Interviewer: A phenylalanine on a helix, with lysine and arginine close by, stands out at this site on a bacterial DUF1684 domain-containing protein. Our binder is a nanobody, numbered sequentially along its chain.

The target sequence is: MHRFRTVNRKWIFFTIAFLYFLLLAGKLDSLLAQVGENPLEQRDQKLKDFREKRDRFFKEASQSPLKEGDRKKFKGLSYYPIDLKYAMVGVIERYPTERKPQYVILPTNKETGRKYVKYGRFKFKWEEKTVTLQIYRPLGGGELFLPFKDKSSETETYPKGRYLSIEPMAGGKVLIDFNRAYNPFCQFNEKYTCPYAPEENWMNLVIRAGEKRFR

The starting nanobody is: EVQLVESGGGLVQPGGSLRLSCAASGRISSFNAVAWYRQAPGKGRELVAGITGFGNPYYADSVKGRFTISRDNAKNTLYLQMNSLRPEDTAVYYCAAAKEPVLGMGYNYEENYDYWGQGTLVTVSS

Co-folded model of the target and the binder:
């Protein structure tokens, strides 16, 4: 009759993994009231919703980076299939920013570079290797910036590298999900100024996740 | 379900100050970004100020140095302190929140914000 719905192994597995994370953050009691959601489907659905919102923005928004001819023909961005092995939880190791923040100038597609504050770094394990990505903050505050380049840029993704967002989580942790890797606006229109990933963010590995090259 | 309710609008003379509040029904600390937008008559909505999920404020160039955004997580309230007001600041001011930011669009794009208040009118006139 209905017993396998209440004992869905996917729900149990992801609920246990999610509860383990929250136990580390000390929030178990408040999240027990949320039992009943499918964490795997919720993450997949969130990624699908993100991709749909980005497609709508590209097609319809006045601030779309697409040239007018490309916008009229636009049928959606290209992505690798969602693969949650590319979603990583960790912490940002902050650089000291007391009175003298460290600045860097990232090269861009223009003659002048763009200045950033060095914010921190994110480390993760990939096939027995530790990978480190540097994270930057624009002058004046705002969204953290994570440009990267991997070996997919030689074939299937934008040759100048891609950008990552950083999702805050409870307990001072962050989620870095390559399924949300996206092309700089310069892929679509050269009028934009786009920083390149610095060599310290060039990964000698292939990331088959996120946005693929736009023609 | 999240509801956002703005308050604190009104009539003020040029050079004056107002403080806007936005009460949230859900936990404001759970959003990836919160912001104030404004819409002048006959114009589109534009960003005024926001706070990222990492607590970093950002401002439109037109309000830098005059406006200050803040939030009080214990009271579930977002604030906008508006100083040195000008007639050009006359608009309906909206509170907005984003649970899931859309990457590559930045926090300054209104399409990132999933929840919106009904607005509070600010009129700057002598």
């Amino acid at each position: 009759m209905h017993r396998f719905r209440t004992v869905n192994r996917k729900w149990i597995f992801f609920t246990i993994a999610f509860l383990y994370f929250l136990l580390l953050a000390g929030k178990l009691d408040s999240l027990l009231a949320q039992v009943g959601e499918n964490p795997l489907e919720q993450r997949d659905q969130k990624l699908k919703d993100f991709r749909e919102k980005r497609d709508r923005f590209f097609k319809e928004a006045s601030q779309s980076p697409l040239k007018e001819g490309d916008r009229k023909k636009f049928k959606g961005l290209s992505y690798y299939p969602i693969d949650l092995k590319y979603a990583m939880v960790g912490v940002i190791e902050r650089y000291p920013t007391e009175r003298k923040p460290q600045y860097v100038i990232l090269p861009t597609n223009k003659e002048t570079g763009r200045k950033y504050v060095k914010y921190g770094r994110f480390k993760f394990k990939w096939e027995e290797k530790t990978v480190t990505l540097q994270i930057y903050r624009p002058l004046g505050g705002g969204e953290l910036f994570l440009p990267f380049k991997d070996k997919s840029s030689e074939t299937e993704t934008y040759p100048k590298g891609r950008y990552l967002s950083i999702e805050p989580m409870a307990g001072g942790k962050v989620l870095i999900d390559f399924n949300r890797a996206y092309n700089p606006f310069c892929q679509f229109n050269e009028k934009y100024t786009c920083p390149y990933a610095p060599e310290e963010n060039w990964m000698n590995l292939v990331i088959r996740a996120g946005e693929k090259r736009f023609r | 379900e999240v509801q956002l309710v703005e308050s604190g609008g009104g009539l003020v003379q040029p050079g004056g100050s107002l403080r806007l509040s936005c009460a949230a029904s859900g936990r404001i600390s759970s959003f990836n970004a919160v912001a104030w937008y404004r819409q002048a008559p006959g114009k589109g909505r534009e960003l005024v100020a926001g706070i990222t999920g990492f607590g970093n404020p950002y401002y439109a160039d037109s309000v830098k140095g005059r406006f200050t955004i803040s939030r009080d997580n214990a009271k579930n309230t977002l604030y906008l302190q508006m100083n040195s007001l000008r007639p050009e600041d006359t608009a309906v001011y909206y509170c907005a929140a984003a649970k899931e930011p859309v990457l590559g669009m930045g926090y300054n794009y209104e399409e990132n914000y999933d929840y919106w208040g009904q607005g509070t009118l600010v009129t700057v006139s002598s």

How do they meet?

Designer: The binder's CDR3 loop lies against that phenylalanine, target F50, and its helical neighbours K53, R54 and F57. CDR2 covers the target loop around G142 and a hydrophobic patch that includes L144 and I166. All structures and binding effects here are computed, with a model scoring each interface, and none is measured.

Interviewer: Taking the start as the working design, what does G104F in CDR3 do?

Designer: It is predicted to weaken binding greatly. The glycine lightly touches target R54, Y182 and F185, and the phenylalanine candidate cannot be placed reliably. There may be no room for a ring, or the loop may need glycine's backbone freedom.

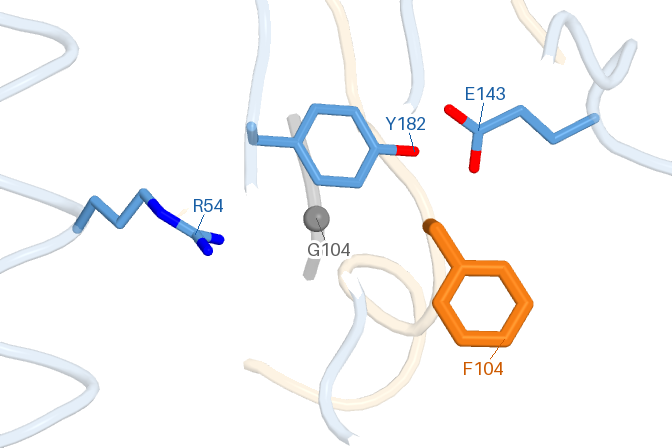
G104F laid onto the earlier pose near target R54, E143 and Y182, with the old side chain gray, the new one orange and target residues blue. These views use one predicted model apiece and draw its polar contacts as dashes; the description keeps to bonds found in a majority of the models.

Interviewer: What about F54G in CDR2?

Designer: That candidate is far inferior by the score. Binder F54 rests on target I92, L144, I166, P168 and V174. Glycine yields no dependable pose, probably because it offers nothing to cover that hydrophobic patch.

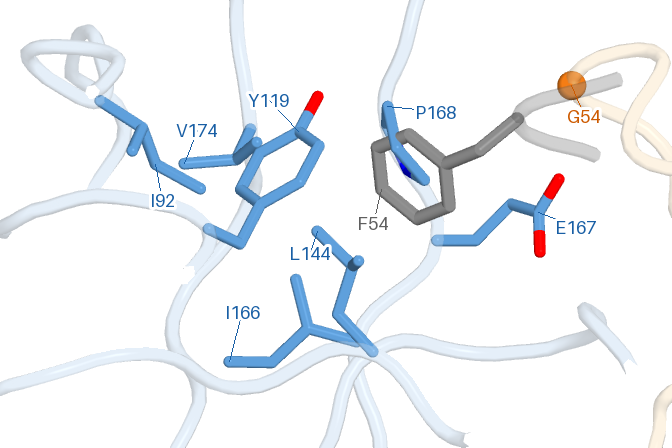
F54G among target I92, L144, I166, P168 and V174.

Interviewer: And D114P in CDR3?

Designer: Predicted binding weakens sharply. The aspartate forms a salt bridge with target K53, while the candidate's placement is uncertain. Proline both removes the charge and restricts the backbone, and either could matter.

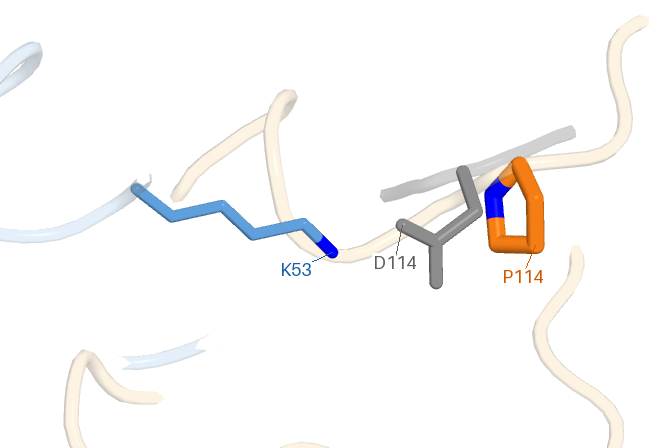
D114P beside target K53.

Interviewer: How does N32D in CDR1 fare together with D114N?

Designer: The pair is inferior by the score. Binder N32 lies against target P168, so one substitution puts charge beside a nonpolar ring, while the other neutralizes the partner of target K53. No trustworthy pose emerges, and their effects cannot be separated.

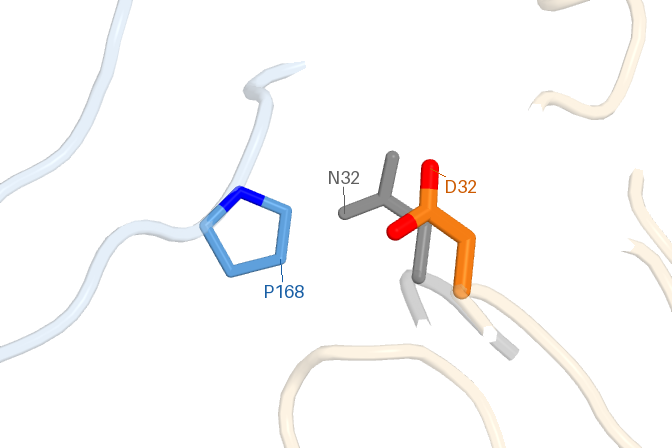
N32D beside target P168.

Interviewer: What happens with L103K in CDR3?

Designer: It is predicted to weaken binding severely. The leucine leans on target F50 and its backbone hydrogen-bonds to target R54. Lysine leaves the pose unresolved, and its charge plausibly suits neither the aromatic ring nor the basic residues nearby.

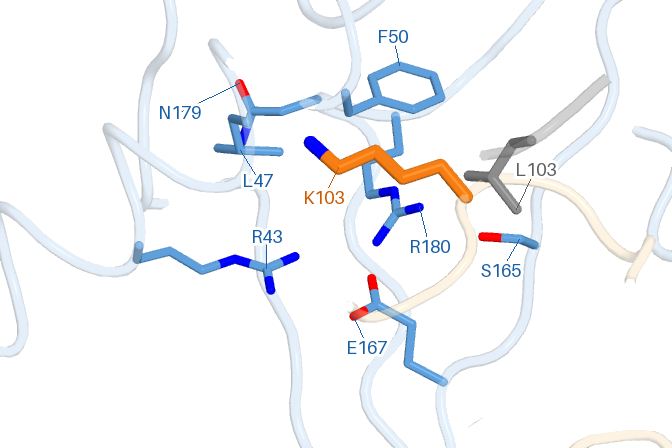
L103K laid onto the earlier pose near target F50, S165, E167 and R180.

Interviewer: And F54Y with Y109F?

Designer: This candidate is inferior by the score. It adds a hydroxyl where CDR2 meets the hydrophobic patch, and removes one from the CDR3 tyrosine lying against target F57, Q63 and F185. Without a reliable structure, neither can be singled out.

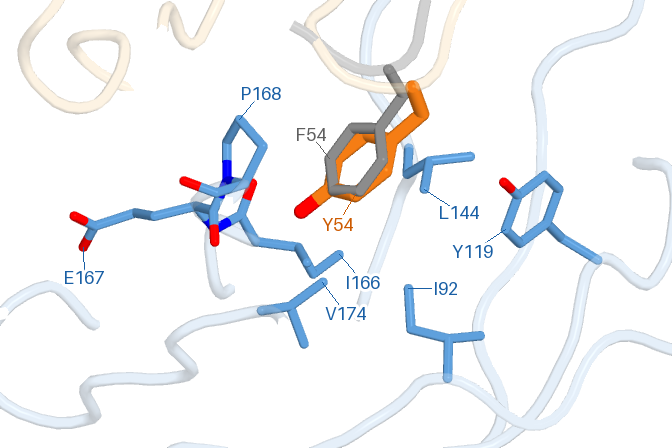
F54Y among target I92, L144, I166, P168 and V174.

Interviewer: What of N56L in CDR2 with Y109D?

Designer: Together they are predicted to weaken binding. Binder N56 only grazes target R137, G142 and L144, and the new contacts are uncertain. Trading tyrosine for a small acid may lose aromatic packing against target F57 and F185, though the leucine could contribute too.

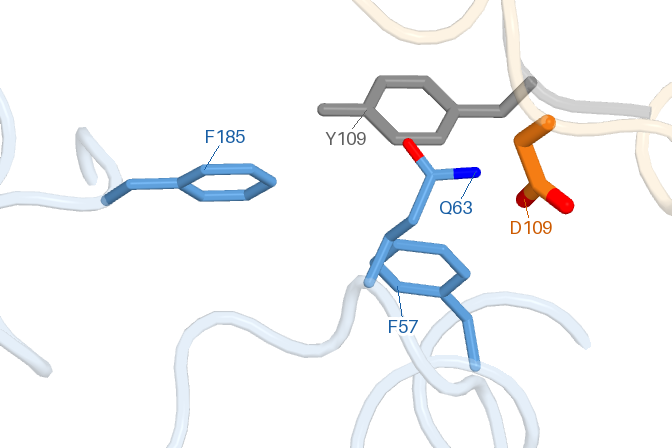
Y109D laid onto the earlier pose near target F57, Q63 and F185.

Interviewer: How about P57I in CDR2 with L103M?

Designer: They are predicted to strengthen binding, and both enter the working design. Binder position 57 skims target G140, G141 and G142 either way. Where leucine met target F50, methionine meets E143, S165 and Y182, perhaps because its unbranched chain bends more freely. Binder M105 gains packing on target F50 and R54, and binder N108 gains a backbone hydrogen bond to Q63. Binder Y109 and E111 lose their packing on Q63 and F57, respectively. This comparison isolates neither substitution.

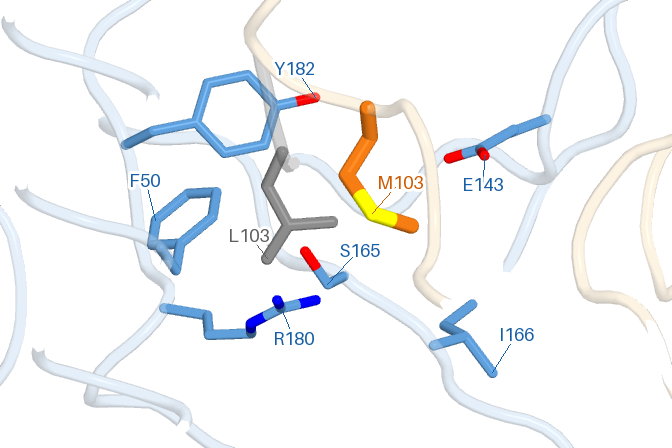
L103M among target F50, E143, S165, R180 and Y182.

Interviewer: What do V102Y and G104L do in CDR3?

Designer: By the score, they are far inferior. In the working design, binder V102 touches target E143 and hydrogen-bonds to it through the backbone, while the backbone of binder G104 bonds to target R54. The candidate has no convincing pose. Crowding at 104 would fit G104F too, but the tyrosine may share the blame.

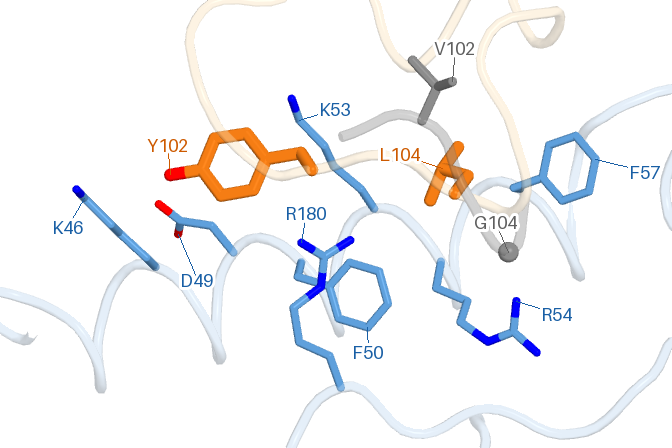
G104L and V102Y near target F50, K53, R54, F57 and R180.

Interviewer: And V102L, E111L and N112L, all in CDR3?

Designer: Predicted binding strengthens greatly, making this the working design. Binder L102 keeps the contacts with target E143. L111 gives up a salt bridge to target R56, while L112 packs against target F50, where asparagine only brushed K53. Binder E100 also reaches F50 and no longer sits near the like charge of target E167. Binder M103 gains packing on target R54, and binder R27 on A170. Better cover of F50 and less repulsion are plausible reasons, but the credit belongs to the set.

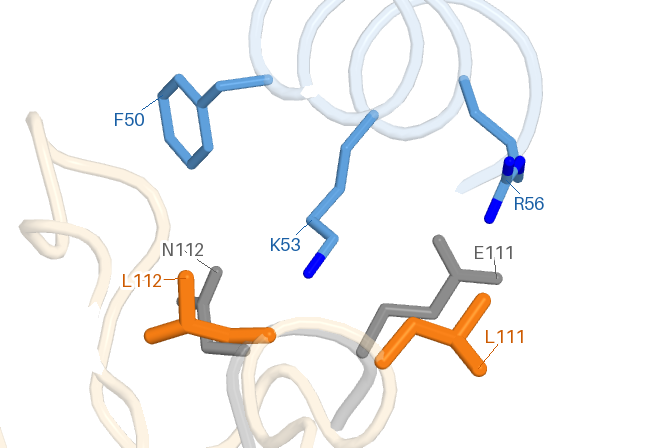
E111L and N112L near target F50, K53 and R56.

Interviewer: What does D114P do in this background?

Designer: It is again far inferior by the score. The aspartate still pairs with target K53 in the working design, and proline leaves the binding arrangement in doubt. The added leucines apparently cannot compensate.

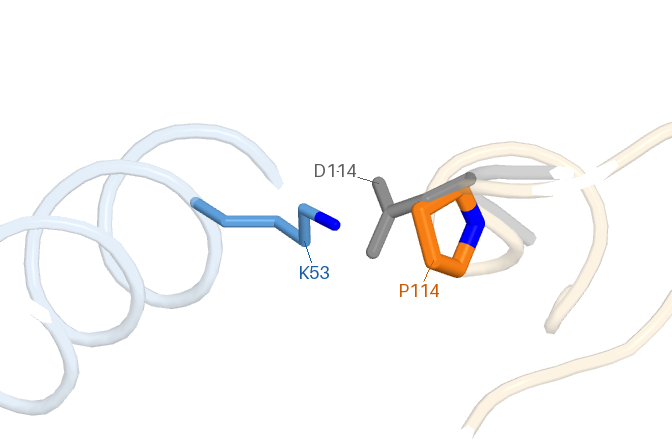
D114P laid onto the earlier pose beside target K53.

Interviewer: How do S30G, F54Y and L112I fare?

Designer: They are predicted to weaken binding substantially. Binder position 30, in CDR1, remains at the fringe of target P168. Y54 keeps target L144, I166 and P168 but loses V174, and I112 loses F50, only brushing K53. Among other shifts, binder M105 stops packing on target R54. A hydroxyl in a nonpolar patch and isoleucine's branching near the backbone could each spoil the fit.

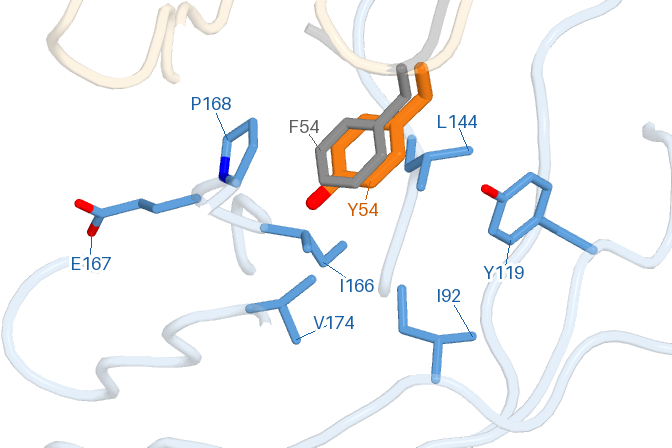
F54Y near target L144, I166, P168 and V174.

Interviewer: What about F54L, M103L and M105P?

Designer: The candidate is far inferior by the score, and its pose shifts. Binder L54 misses target V174. L103 lacks methionine's current packing on target R180 and its backbone hydrogen bonds to R54 and E143. P105 makes no lasting contact, where methionine lay across target F50, R54 and F57. New contacts, including a backbone bond from binder G104 to target Y182, seem insufficient to offset this.

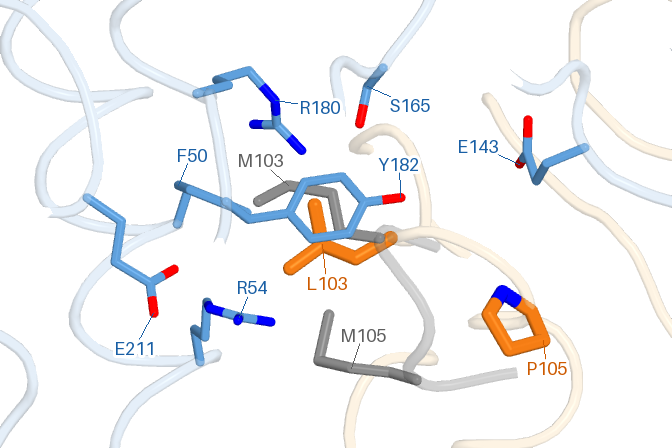
M103L and M105P near target F50, R54, E143, R180 and Y182.

Interviewer: And F54I with Y109H?

Designer: Modelled binding weakens steeply. Binder I54 holds target L144 and I166 but loses P168 and V174. H109 keeps target F57 and A61, adding packing and a hydrogen bond with Q63. Incomplete cover of the hydrophobic patch would fit the other substitutions at 54, although extra contacts do not prove the histidine harmless.

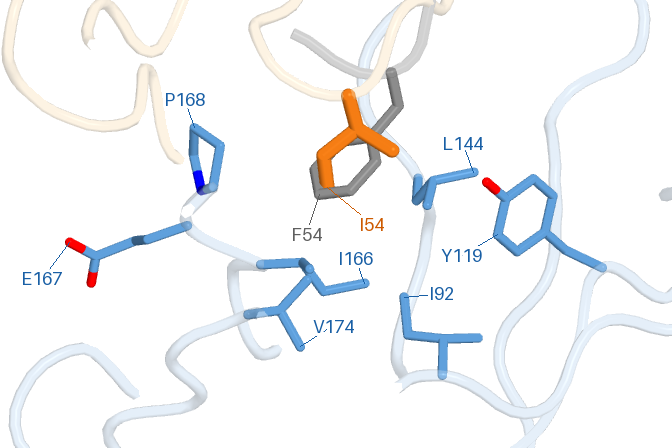
F54I near target L144, I166, P168 and V174.

Interviewer: What does S29G in CDR1 do?

Designer: Predicted binding is essentially unchanged, and the working design keeps serine. Either residue merely skirts target P168, so this side chain probably contributes little.

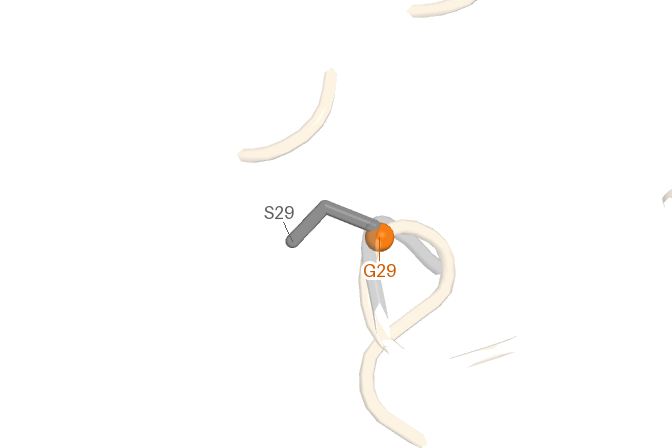
S29G, with no target residue close enough to be drawn.

Interviewer: How about F31L in CDR1 with P101N in CDR3?

Designer: That pair is far inferior by the score. Binder position 31 loses its faint touch on target P168. The proline packs against target S165 and R180, whereas asparagine offers just a backbone hydrogen bond to R180. Binder L102 also loses packing on target E143, and M103 its backbone bond to R54. Proline may brace this stretch, though F31 could support the binder's own shape.

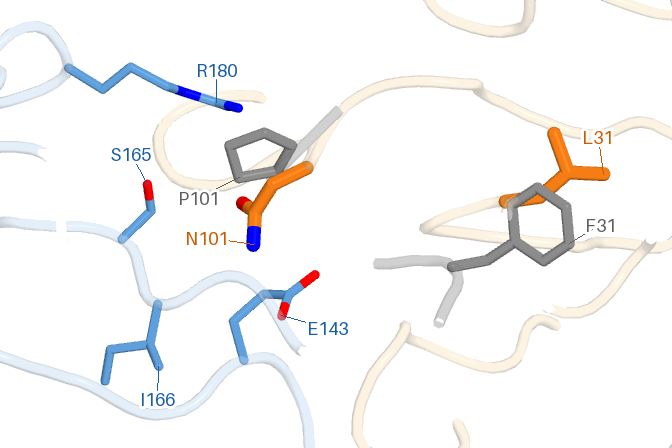
P101N and F31L with target E143, S165, I166 and R180.

Interviewer: And I57P in CDR2?

Designer: Restoring the starting proline is predicted to strengthen binding, so it is carried forward. Isoleucine only grazes target G141 and G142, while proline's backbone hydrogen-bonds to that of G142. Binder T52 gains packing on target G142 and E143, and binder Y107 bonds to the E143 backbone, although binder R27 leaves target A170. Proline's rigidity may hold CDR2 against this loop. That suggests L103M drove the earlier paired gain, though the background differs.

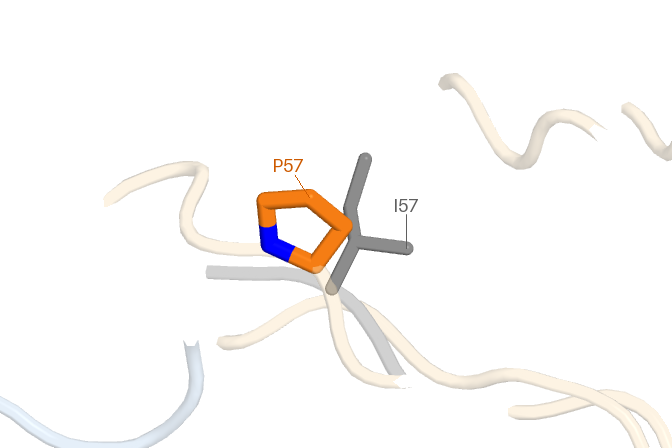
I57P, with no target residue near enough to be drawn.

Interviewer: Which candidate ranks highest overall?

Designer: This one, which is far superior to the start by the score and has a confidently predicted interface. It carries V102L, L103M, E111L and N112L.

Its sequence is: EVQLVESGGGLVQPGGSLRLSCAASGRISSFNAVAWYRQAPGKGRELVAGITGFGNPYYADSVKGRFTISRDNAKNTLYLQMNSLRPEDTAVYYCAAAKEPLMGMGYNYELLYDYWGQGTLVTVSS

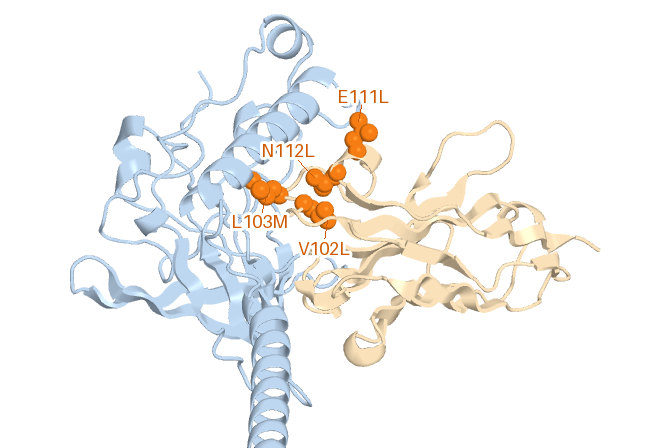
The whole final complex, with the target pale blue, the binder pale orange and side chains that differ from the start as orange spheres.

Interviewer: So what does this target want from a binder?

Designer: In CDR2, the predictions favor phenylalanine at 54 across target L144, I166, P168 and V174. They also favor proline at 57, which joins binder T52, N56 and Y58 around target G142.

In CDR3, they favor a largely nonpolar run of P101, L102, M103, G104 and M105, which packs around target F50, R54 and R180 and makes backbone hydrogen bonds to R54 and E143. Binder L112 adds cover on F50, and the ring of Y109 meets target F57. Acidic side chains at binder 100 and 114 pair with target R180 and K53. Several of these preferences rest on grouped substitutions or on contacts alone.

The clearest things to avoid in the binder are stripping the ring from 54, a positive charge at 103, bulk at 104 and proline at 114. Even conservative replacements for F54 appear only in candidates predicted to bind more weakly.